# Nanobody variants against dephospho-CoA kinase

The target was dephospho-CoA kinase from Pseudoclavibacter: MPTVIALTGGIAAGKSTVAGIFARQGARVIDADKVSREVVEPGQPALHEIHETFGDEVMNSDGTLNRRALAEQVFNDPAKLAQLNAIVHPRVRDRVAERIAGAPDESIVIYDVPLLVEADLPQPFDAVVTVSAPEQTRIDRLIAERAYTVVEASQRVAAQVSEEEREAIADFVVDASGTIADTERNALQIWHQMAAAYL

The starting binder was a nanobody, numbered sequentially along its chain: QVQLVESGGGVVQPGRSLRLSCAASGFTFSTNVEGWYRQAPGKQRELVASIFSLRSTIYYADSVKGRFTISRDNSKNTMYLQMNSLKPEDTAVYYCAKRIKIPISEPKKVWGQGTQVTVSS

This is the structural model for those sequences.
Amino acid sequence: MPTVIALTGGIAAGKSTVAGIFARQGARVIDADKVSREVVEPGQPALHEIHETFGDEVMNSDGTLNRRALAEQVFNDPAKLAQLNAIVHPRVRDRVAERIAGAPDESIVIYDVPLLVEADLPQPFDAVVTVSAPEQTRIDRLIAERAYTVVEASQRVAAQVSEEEREAIADFVVDASGTIADTERNALQIWHQMAAAYL
Amino acid sequence: QVQLVESGGGVVQPGRSLRLSCAASGFTFSTNVEGWYRQAPGKQRELVASIFSLRSTIYYADSVKGRFTISRDNSKNTMYLQMNSLKPEDTAVYYCAKRIKIPISEPKKVWGQGTQVTVSS
Repeated sequence: MPTVIALTGGIAAGKSTVAGIFARQGARVIDADKVSREVVEPGQPALHEIHETFGDEVMNSDGTLNRRALAEQVFNDPAKLAQLNAIVHPRVRDRVAERIAGAPDESIVIYDVPLLVEADLPQPFDAVVTVSAPEQTRIDRLIAERAYTVVEASQRVAAQVSEEEREAIADFVVDASGTIADTERNALQIWHQMAAAYL
Repeated sequence: QVQLVESGGGVVQPGRSLRLSCAASGFTFSTNVEGWYRQAPGKQRELVASIFSLRSTIYYADSVKGRFTISRDNSKNTMYLQMNSLKPEDTAVYYCAKRIKIPISEPKKVWGQGTQVTVSS
């Protein structure tokens, strides 16, 4: 079985840069958000089950999932949230397991996942890497690069776990507080440490 | 409605103990991250402790390490903060918080109303 390393990091911390470096070193990168979206695309069995379970209100006119409407139904209803998890989690688990099984036994798979989904992760991890940048740096990046207001950026950062919380669960920390080039150097250094420990 | 309710605060002398409780309704604590925060008068809210389902990890702020213990009882849908060897500097309003992850959606953060802890002679 390949080594499975979870990669996490806050919004605008630089996680995509780090994932890119790991991929260039030969890691297979599995994007958890992309897998979650794929399993509920039109034509997928999970979308059909969601439609049957939650009704027409959770469907857009074009046949895609109305994510906001679904969230509103389940947020305050533990039984409905459990139904949704029972539909989605097995599909994500199976899709991720297929991609991991396709990786060489003596390789590293990077499972790129937000911290908040780890209770329902499809695989045990051998290690956790977090990409870290100060909260103000992440706020500044959201404003400068994505045209967020100060309030919007602050709210998005505050909705996530703190850098201290992420670092508490991590085996490795990639410092992404500097330039893109700094982050790439730091990611490469962490890659060498992971390779020494697990390959 | 999704609610968190703190209890167990009060006025105590330095060196004594308190146990805070955070009861959840409308959801369970079986998700991956729950935490305690505090806000002293005139200061910003700060993280005190977090408990993670992932890897059974617990985080403590340096200021409380060795004195405070976070735990949860899923059968009672309740999270706890045992606060030993209390100091005047621990005086604050204590809040519990939970991030609720909904598959295929953005997480949402829920706060309790807070419970006052006052440590004074």

All structures and outcomes came from comparing computed predictions of the interface, and none was measured.

## Step 1. Position 55

Binder arginine 55, in CDR2, was changed to valine. The arginine had touched target Val128, hydrogen-bonded to the Ile169 backbone and formed a salt bridge with Asp171. The edit was predicted to reduce binding sharply. The variant could not be placed reliably, probably because valine can replace neither polar bond. The starting design remained the parent, the best design so far and the basis for the next edit.

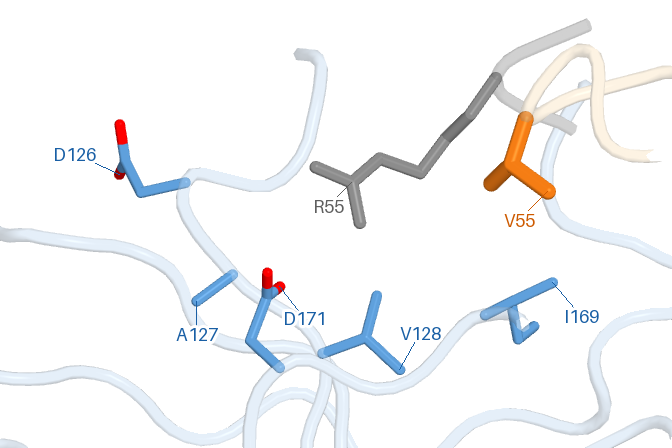
Arginine 55 (gray) to valine (orange), with target Val128, Ile169 and Asp171 in blue. In every panel, a dashed line is a polar contact in that particular model; some don't hold up in repeat predictions, and the text doesn't count them.

## Step 2. Position 55

Binder arginine 55, the partner of target Asp171, was next changed to histidine. Predicted binding strength was far lower than the parent's, and no dependable pose emerged. Histidine, shorter and mostly uncharged, presumably could not sustain the salt bridge.

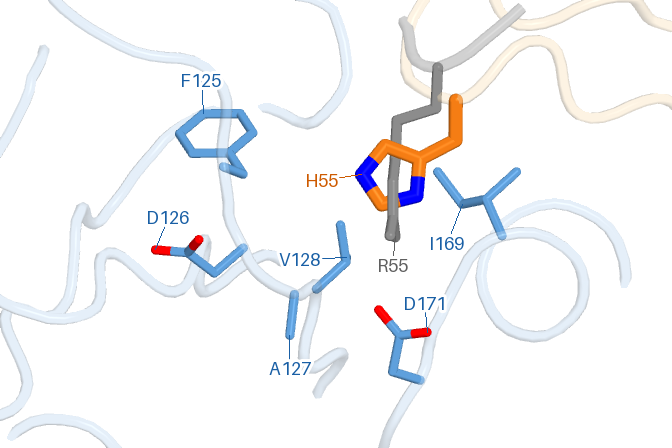
Arginine 55 to histidine, with target Val128, Ile169 and Asp171.

## Step 3. Position 103

In the binder's CDR3, proline 103, which lay against target Leu84, Asn85 and Val88, became asparagine. This was judged a large loss for predicted binding. The variant's placement was uncertain, but a polar amide may suit this largely nonpolar helical surface poorly.

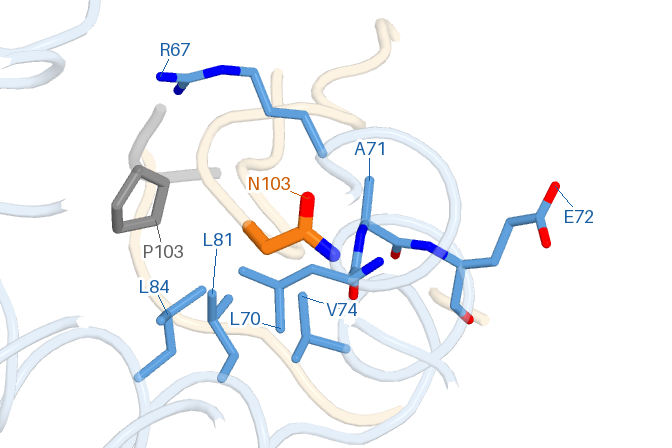
Proline 103 to asparagine, overlaid on the parent's pose, with target Leu70, Leu81 and Leu84.

## Step 4. Position 52

Binder phenylalanine 52, which contacted target Glu165 and Ile169, was changed to arginine. With arginine swapped in, the nanobody was modelled as a much weaker binder and had no well-defined pose. Despite the nearby glutamate, the site may need a nonpolar partner for Ile169.

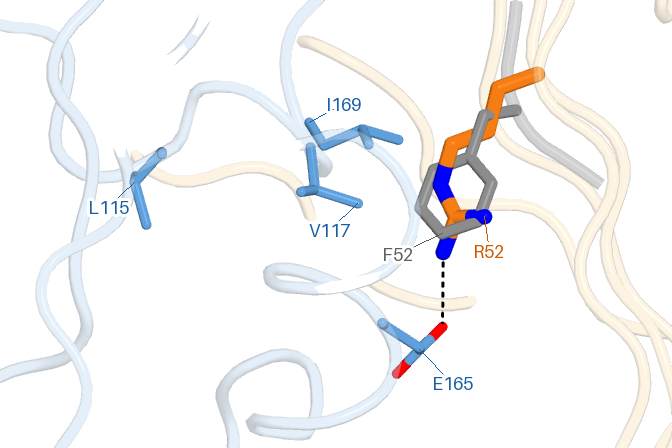
Phenylalanine 52 to arginine, with target Val117, Glu165 and Ile169.

## Step 5. Position 106

Binder glutamate 106, which only grazed target Arg156, became tyrosine. Upon this edit, the complex was predicted to form far less readily, and its geometry was unresolved. So slight a contact did not explain the result, although longer-range charge attraction may have mattered.

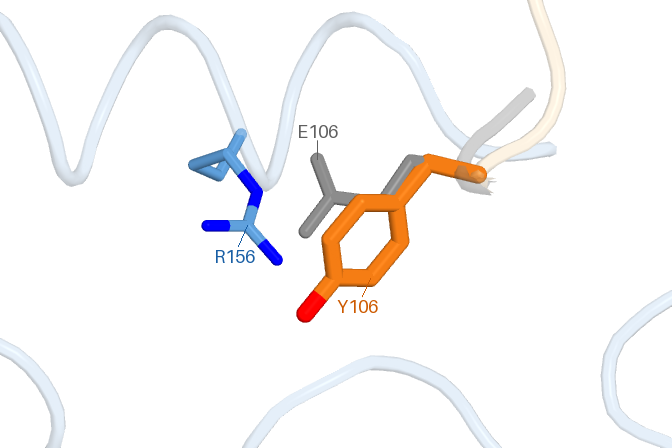
Glutamate 106 to tyrosine, with target Arg156.

## Step 6. Position 101

Binder lysine 101, which rested on target Val117, was changed to tyrosine. The prediction was greatly enhanced binding, and the variant became the parent. Tyr101 packed against target Leu115 and Ala119, while binder Ser53 and Leu54 gained backbone hydrogen bonds to target Asp120. The ring probably suited this nonpolar patch better than a charged chain, and may have helped seat CDR2.

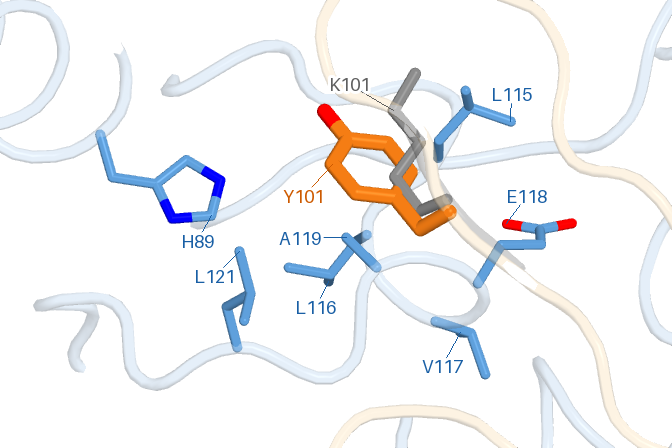
Lysine 101 to tyrosine, with target Leu115, Val117 and Ala119.

## Step 7. Position 33

Binder valine 33, in CDR1, then touching target Val117, Glu118 and Asp120, was changed to alanine. Computed binding strength seemed level with that of the parent, which was retained. Alanine only brushed those residues, while binder Phe52 gained contact with Asp120, perhaps compensating.

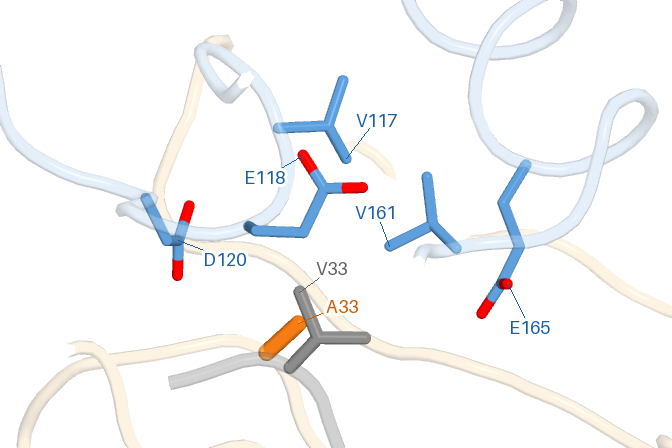
Valine 33 to alanine, with target Val117, Glu118 and Asp120.

## Step 8. Position 50

Binder serine 50, which touched and hydrogen-bonded to target Glu165, became arginine. The edit amounted to a large predicted loss for binding. No trustworthy pose was obtained; arginine may have been too bulky for the space serine occupied.

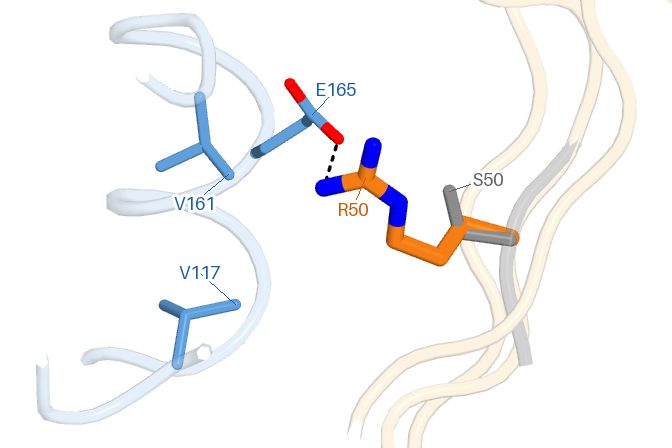
Serine 50 to arginine, with target Val117, Val161 and Glu165.

## Step 9. Position 104

Binder isoleucine 104, then in contact with target Arg67 and Leu70, was changed to phenylalanine. The swap gave a stronger predicted binder, which became the parent. Phe104 still touched target Arg67 and also reached Ser36, Val40, Leu65 and Val88, suggesting that the larger ring filled this mostly hydrophobic pocket more completely.

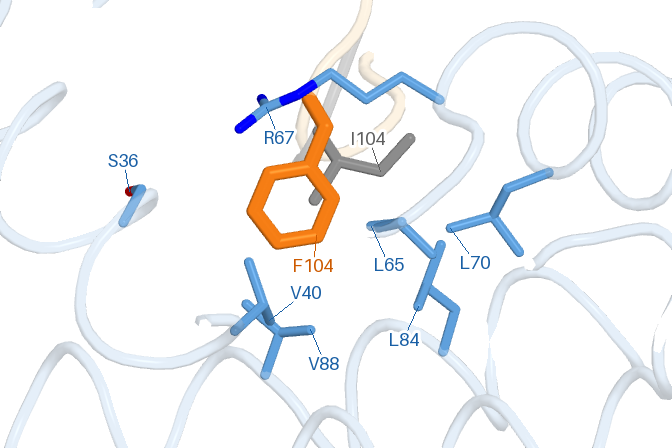
Isoleucine 104 to phenylalanine, with target Ser36, Val40, Leu65, Arg67 and Val88.

## Step 10. Position 52

Binder phenylalanine 52, by then against target Val117 and Glu165, was changed to isoleucine. After this edit, the complex was expected to form more readily, and the variant became the parent. Ile52 contacted target Glu165 and Ile169. Binder Leu54 gained packing against target Val117 and Ile169, although binder Ser53 lost its hydrogen bond to Asp120. A smaller nonpolar side chain may have let CDR2 fit more snugly.

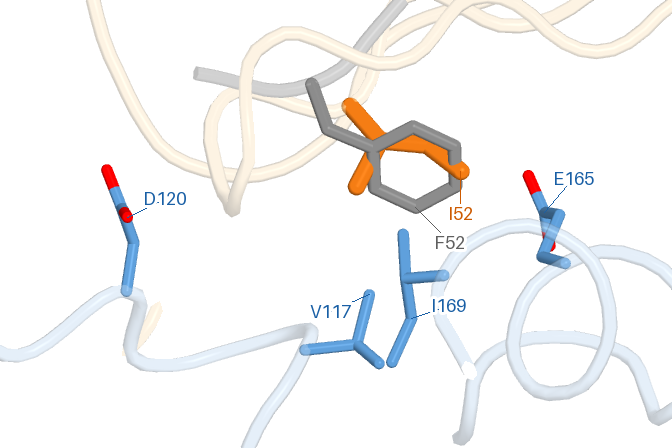
Phenylalanine 52 to isoleucine, with target Val117, Glu165 and Ile169.

## Step 11. Position 50

Binder serine 50, still hydrogen-bonded to target Glu165, was changed to arginine in the updated parent. The calculation indicated greatly reduced binding. Arg50 formed a salt bridge with Glu165, but binder Val33, Leu54 and Arg55 lost contact with target Val161, Val117 and Phe125, respectively. Accommodating the long side chain apparently cost more than the charge pair returned.

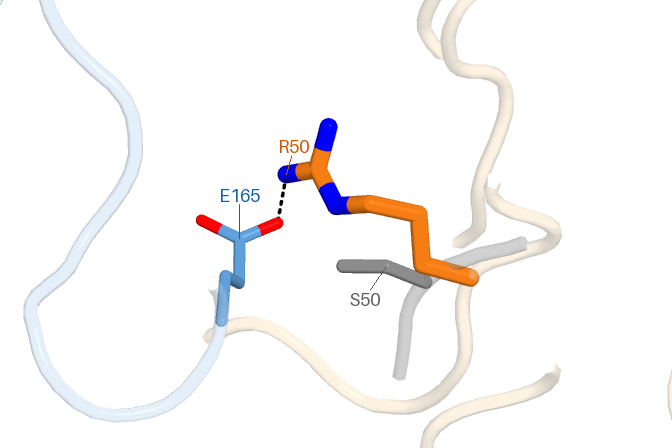
Serine 50 to arginine, with target Glu165.

## Step 12. Position 104

Binder phenylalanine 104, lodged among target Ser36, Val40, Leu65, Arg67, Leu70 and Val88, became tyrosine. Modelled binding strength appeared about equal to the parent's, so phenylalanine stayed. Tyr104 kept most of these contacts and hydrogen-bonded to the Ser36 backbone, while binder Glu106 lost a salt bridge with target Arg156. The two changes may have cancelled.

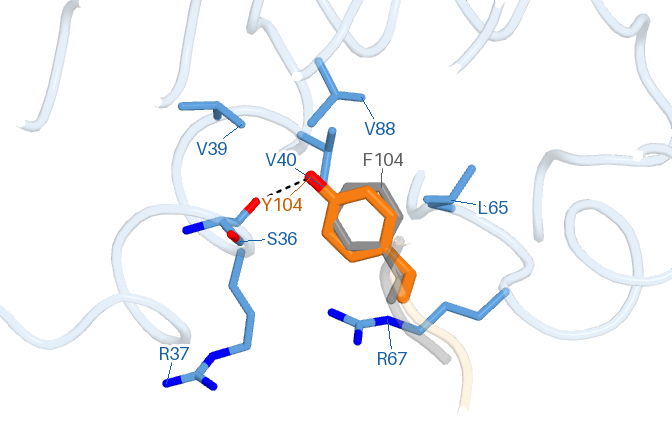
Phenylalanine 104 to tyrosine, with target Ser36, Val40 and Leu65.

## Step 13. Position 103

Binder proline 103, then touching target Leu84, was changed to isoleucine. This was judged neutral for predicted binding and was not carried forward. Ile103 contacted target Leu84 and Val88, while binder Phe104 lost its contact with Val88. Given the asparagine result, nonpolar character seemed more important here than proline's rigidity.

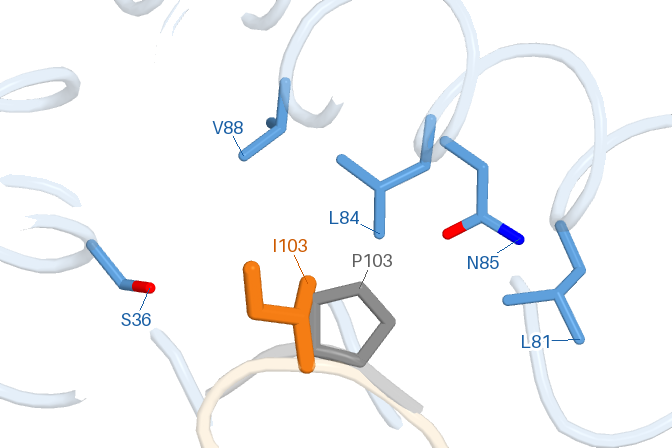
Proline 103 to isoleucine, with target Leu84, Asn85 and Val88.

## Step 14. Position 54

Binder leucine 54, nestled among target Leu116, Val117, Phe125 and Ile169, became arginine. The exchange left a far weaker predicted binder. Arg54 lay against target Asp120 and Pro122 instead, hydrogen-bonding to the former. These contacts probably could not make up for vacating the hydrophobic cluster.

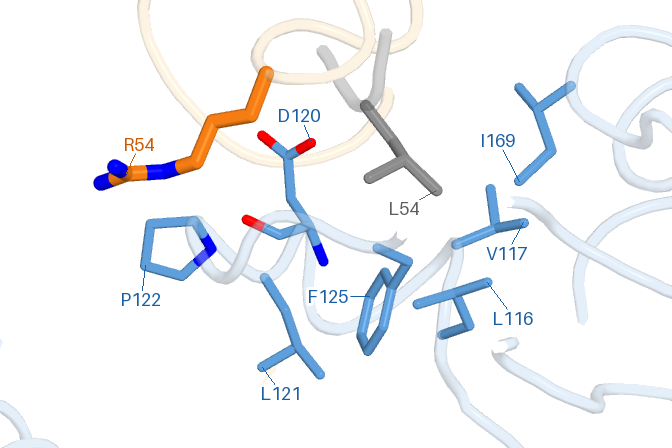
Leucine 54 to arginine, with target Leu116, Asp120, Pro122 and Phe125.

## Step 15. Position 59

Binder tyrosine 59, which lay on target Glu164 and Ala168, was changed to phenylalanine. With this edit, the complex was predicted to form about as readily, and the parent was kept. Phe59 touched target Glu164 and Glu165, and the hydroxyl appeared dispensable.

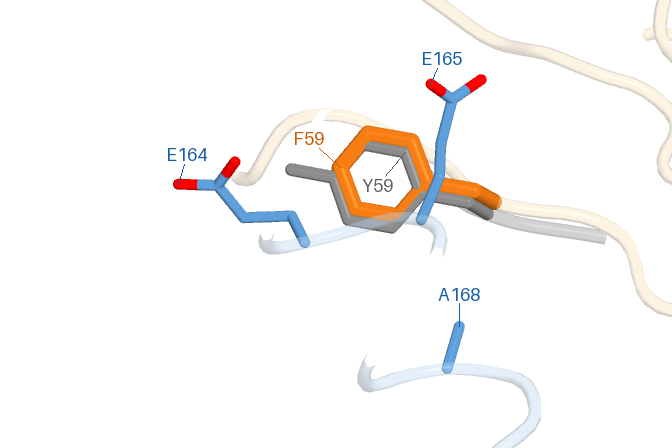
Tyrosine 59 to phenylalanine, with target Glu164, Glu165 and Ala168.

## Step 16. Position 110

Binder valine 110, which contacted target Phe75, became tyrosine. The predicted effect on binding was negligible, leaving the parent unchanged. Tyr110 kept that contact and added a hydrogen bond to target Asn76, which may have offered little advantage over bonding to water.

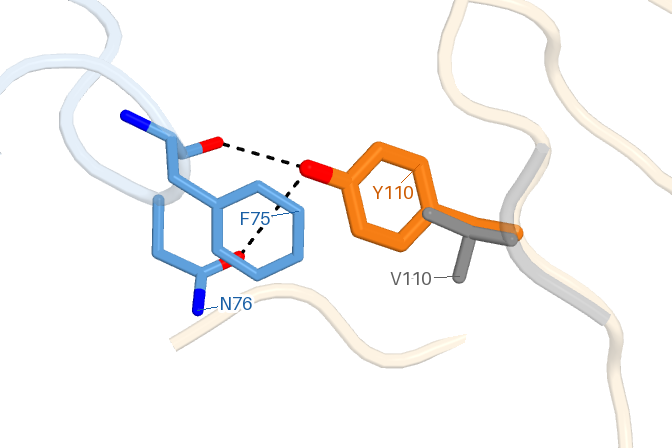
Valine 110 to tyrosine, with target Phe75 and Asn76.

## Step 17. Position 104

Binder phenylalanine 104, in the pocket lined by target Ser36, Val40, Leu65, Arg67, Leu70 and Val88, was returned to isoleucine. Predicted binding strength fell below the parent's. Ile104 reached only Val40 and Leu65. Binder Pro103 picked up target Asn85 and Val88, but this apparently did not offset the emptier pocket.

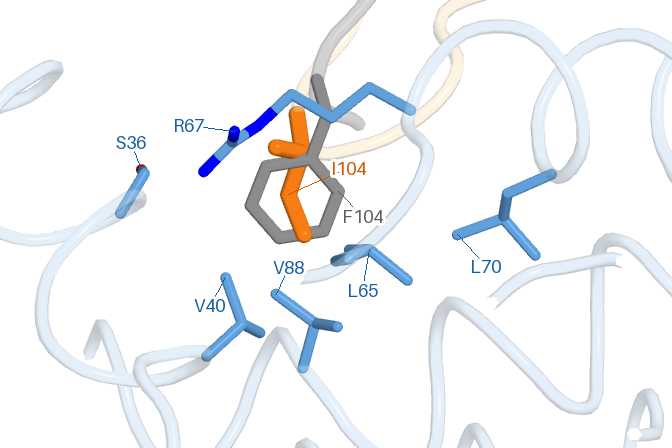
Phenylalanine 104 to isoleucine, with target Val40, Leu65, Arg67 and Val88.

## Final design and target preferences

The best design came from step 10 and carried three edits: lysine 101 to tyrosine, isoleucine 104 to phenylalanine and phenylalanine 52 to isoleucine. It was predicted to bind far better than the start, and its interface was modelled with confidence.

Final sequence: QVQLVESGGGVVQPGRSLRLSCAASGFTFSTNVEGWYRQAPGKQRELVASIISLRSTIYYADSVKGRFTISRDNSKNTMYLQMNSLKPEDTAVYYCAKRIYIPFSEPKKVWGQGTQVTVSS

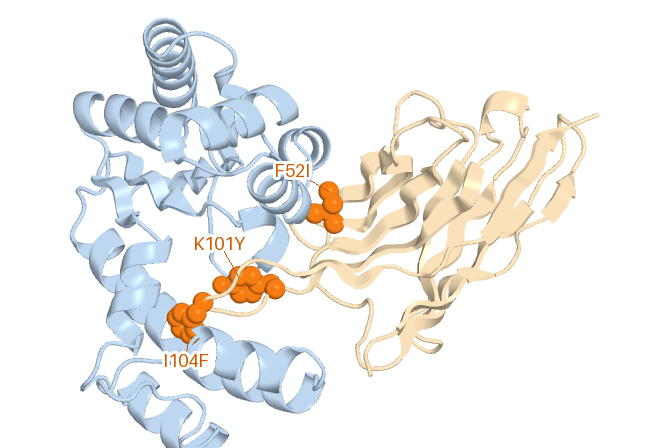
The final complex, with the target pale blue, the binder pale orange and the edited side chains as orange spheres.

In CDR3, the predictions favored aromatic rings on the target's nonpolar patches: tyrosine at binder position 101, against Leu115 and Ala119, and phenylalanine or tyrosine at 104, in the pocket around Val40 and Leu65. They also favored nonpolar proline or isoleucine at 103, and keeping Glu106 near target Arg156.

In CDR2, they favored a small serine at 50 beside target Glu165, aliphatic residues at 52 and 54 around target Ile169, and arginine at 55 to pair with target Asp171. Binder positions 33, 59 and 110 each tolerated the one alternative tried.

The predictions argued against arginine at 50, 52 or 54, even with acidic target residues nearby, and against valine or histidine at 55, asparagine at 103 and tyrosine at 106. Overall, they rewarded well-fitted nonpolar packing, whereas an added hydrogen bond or salt bridge did not by itself ensure a gain.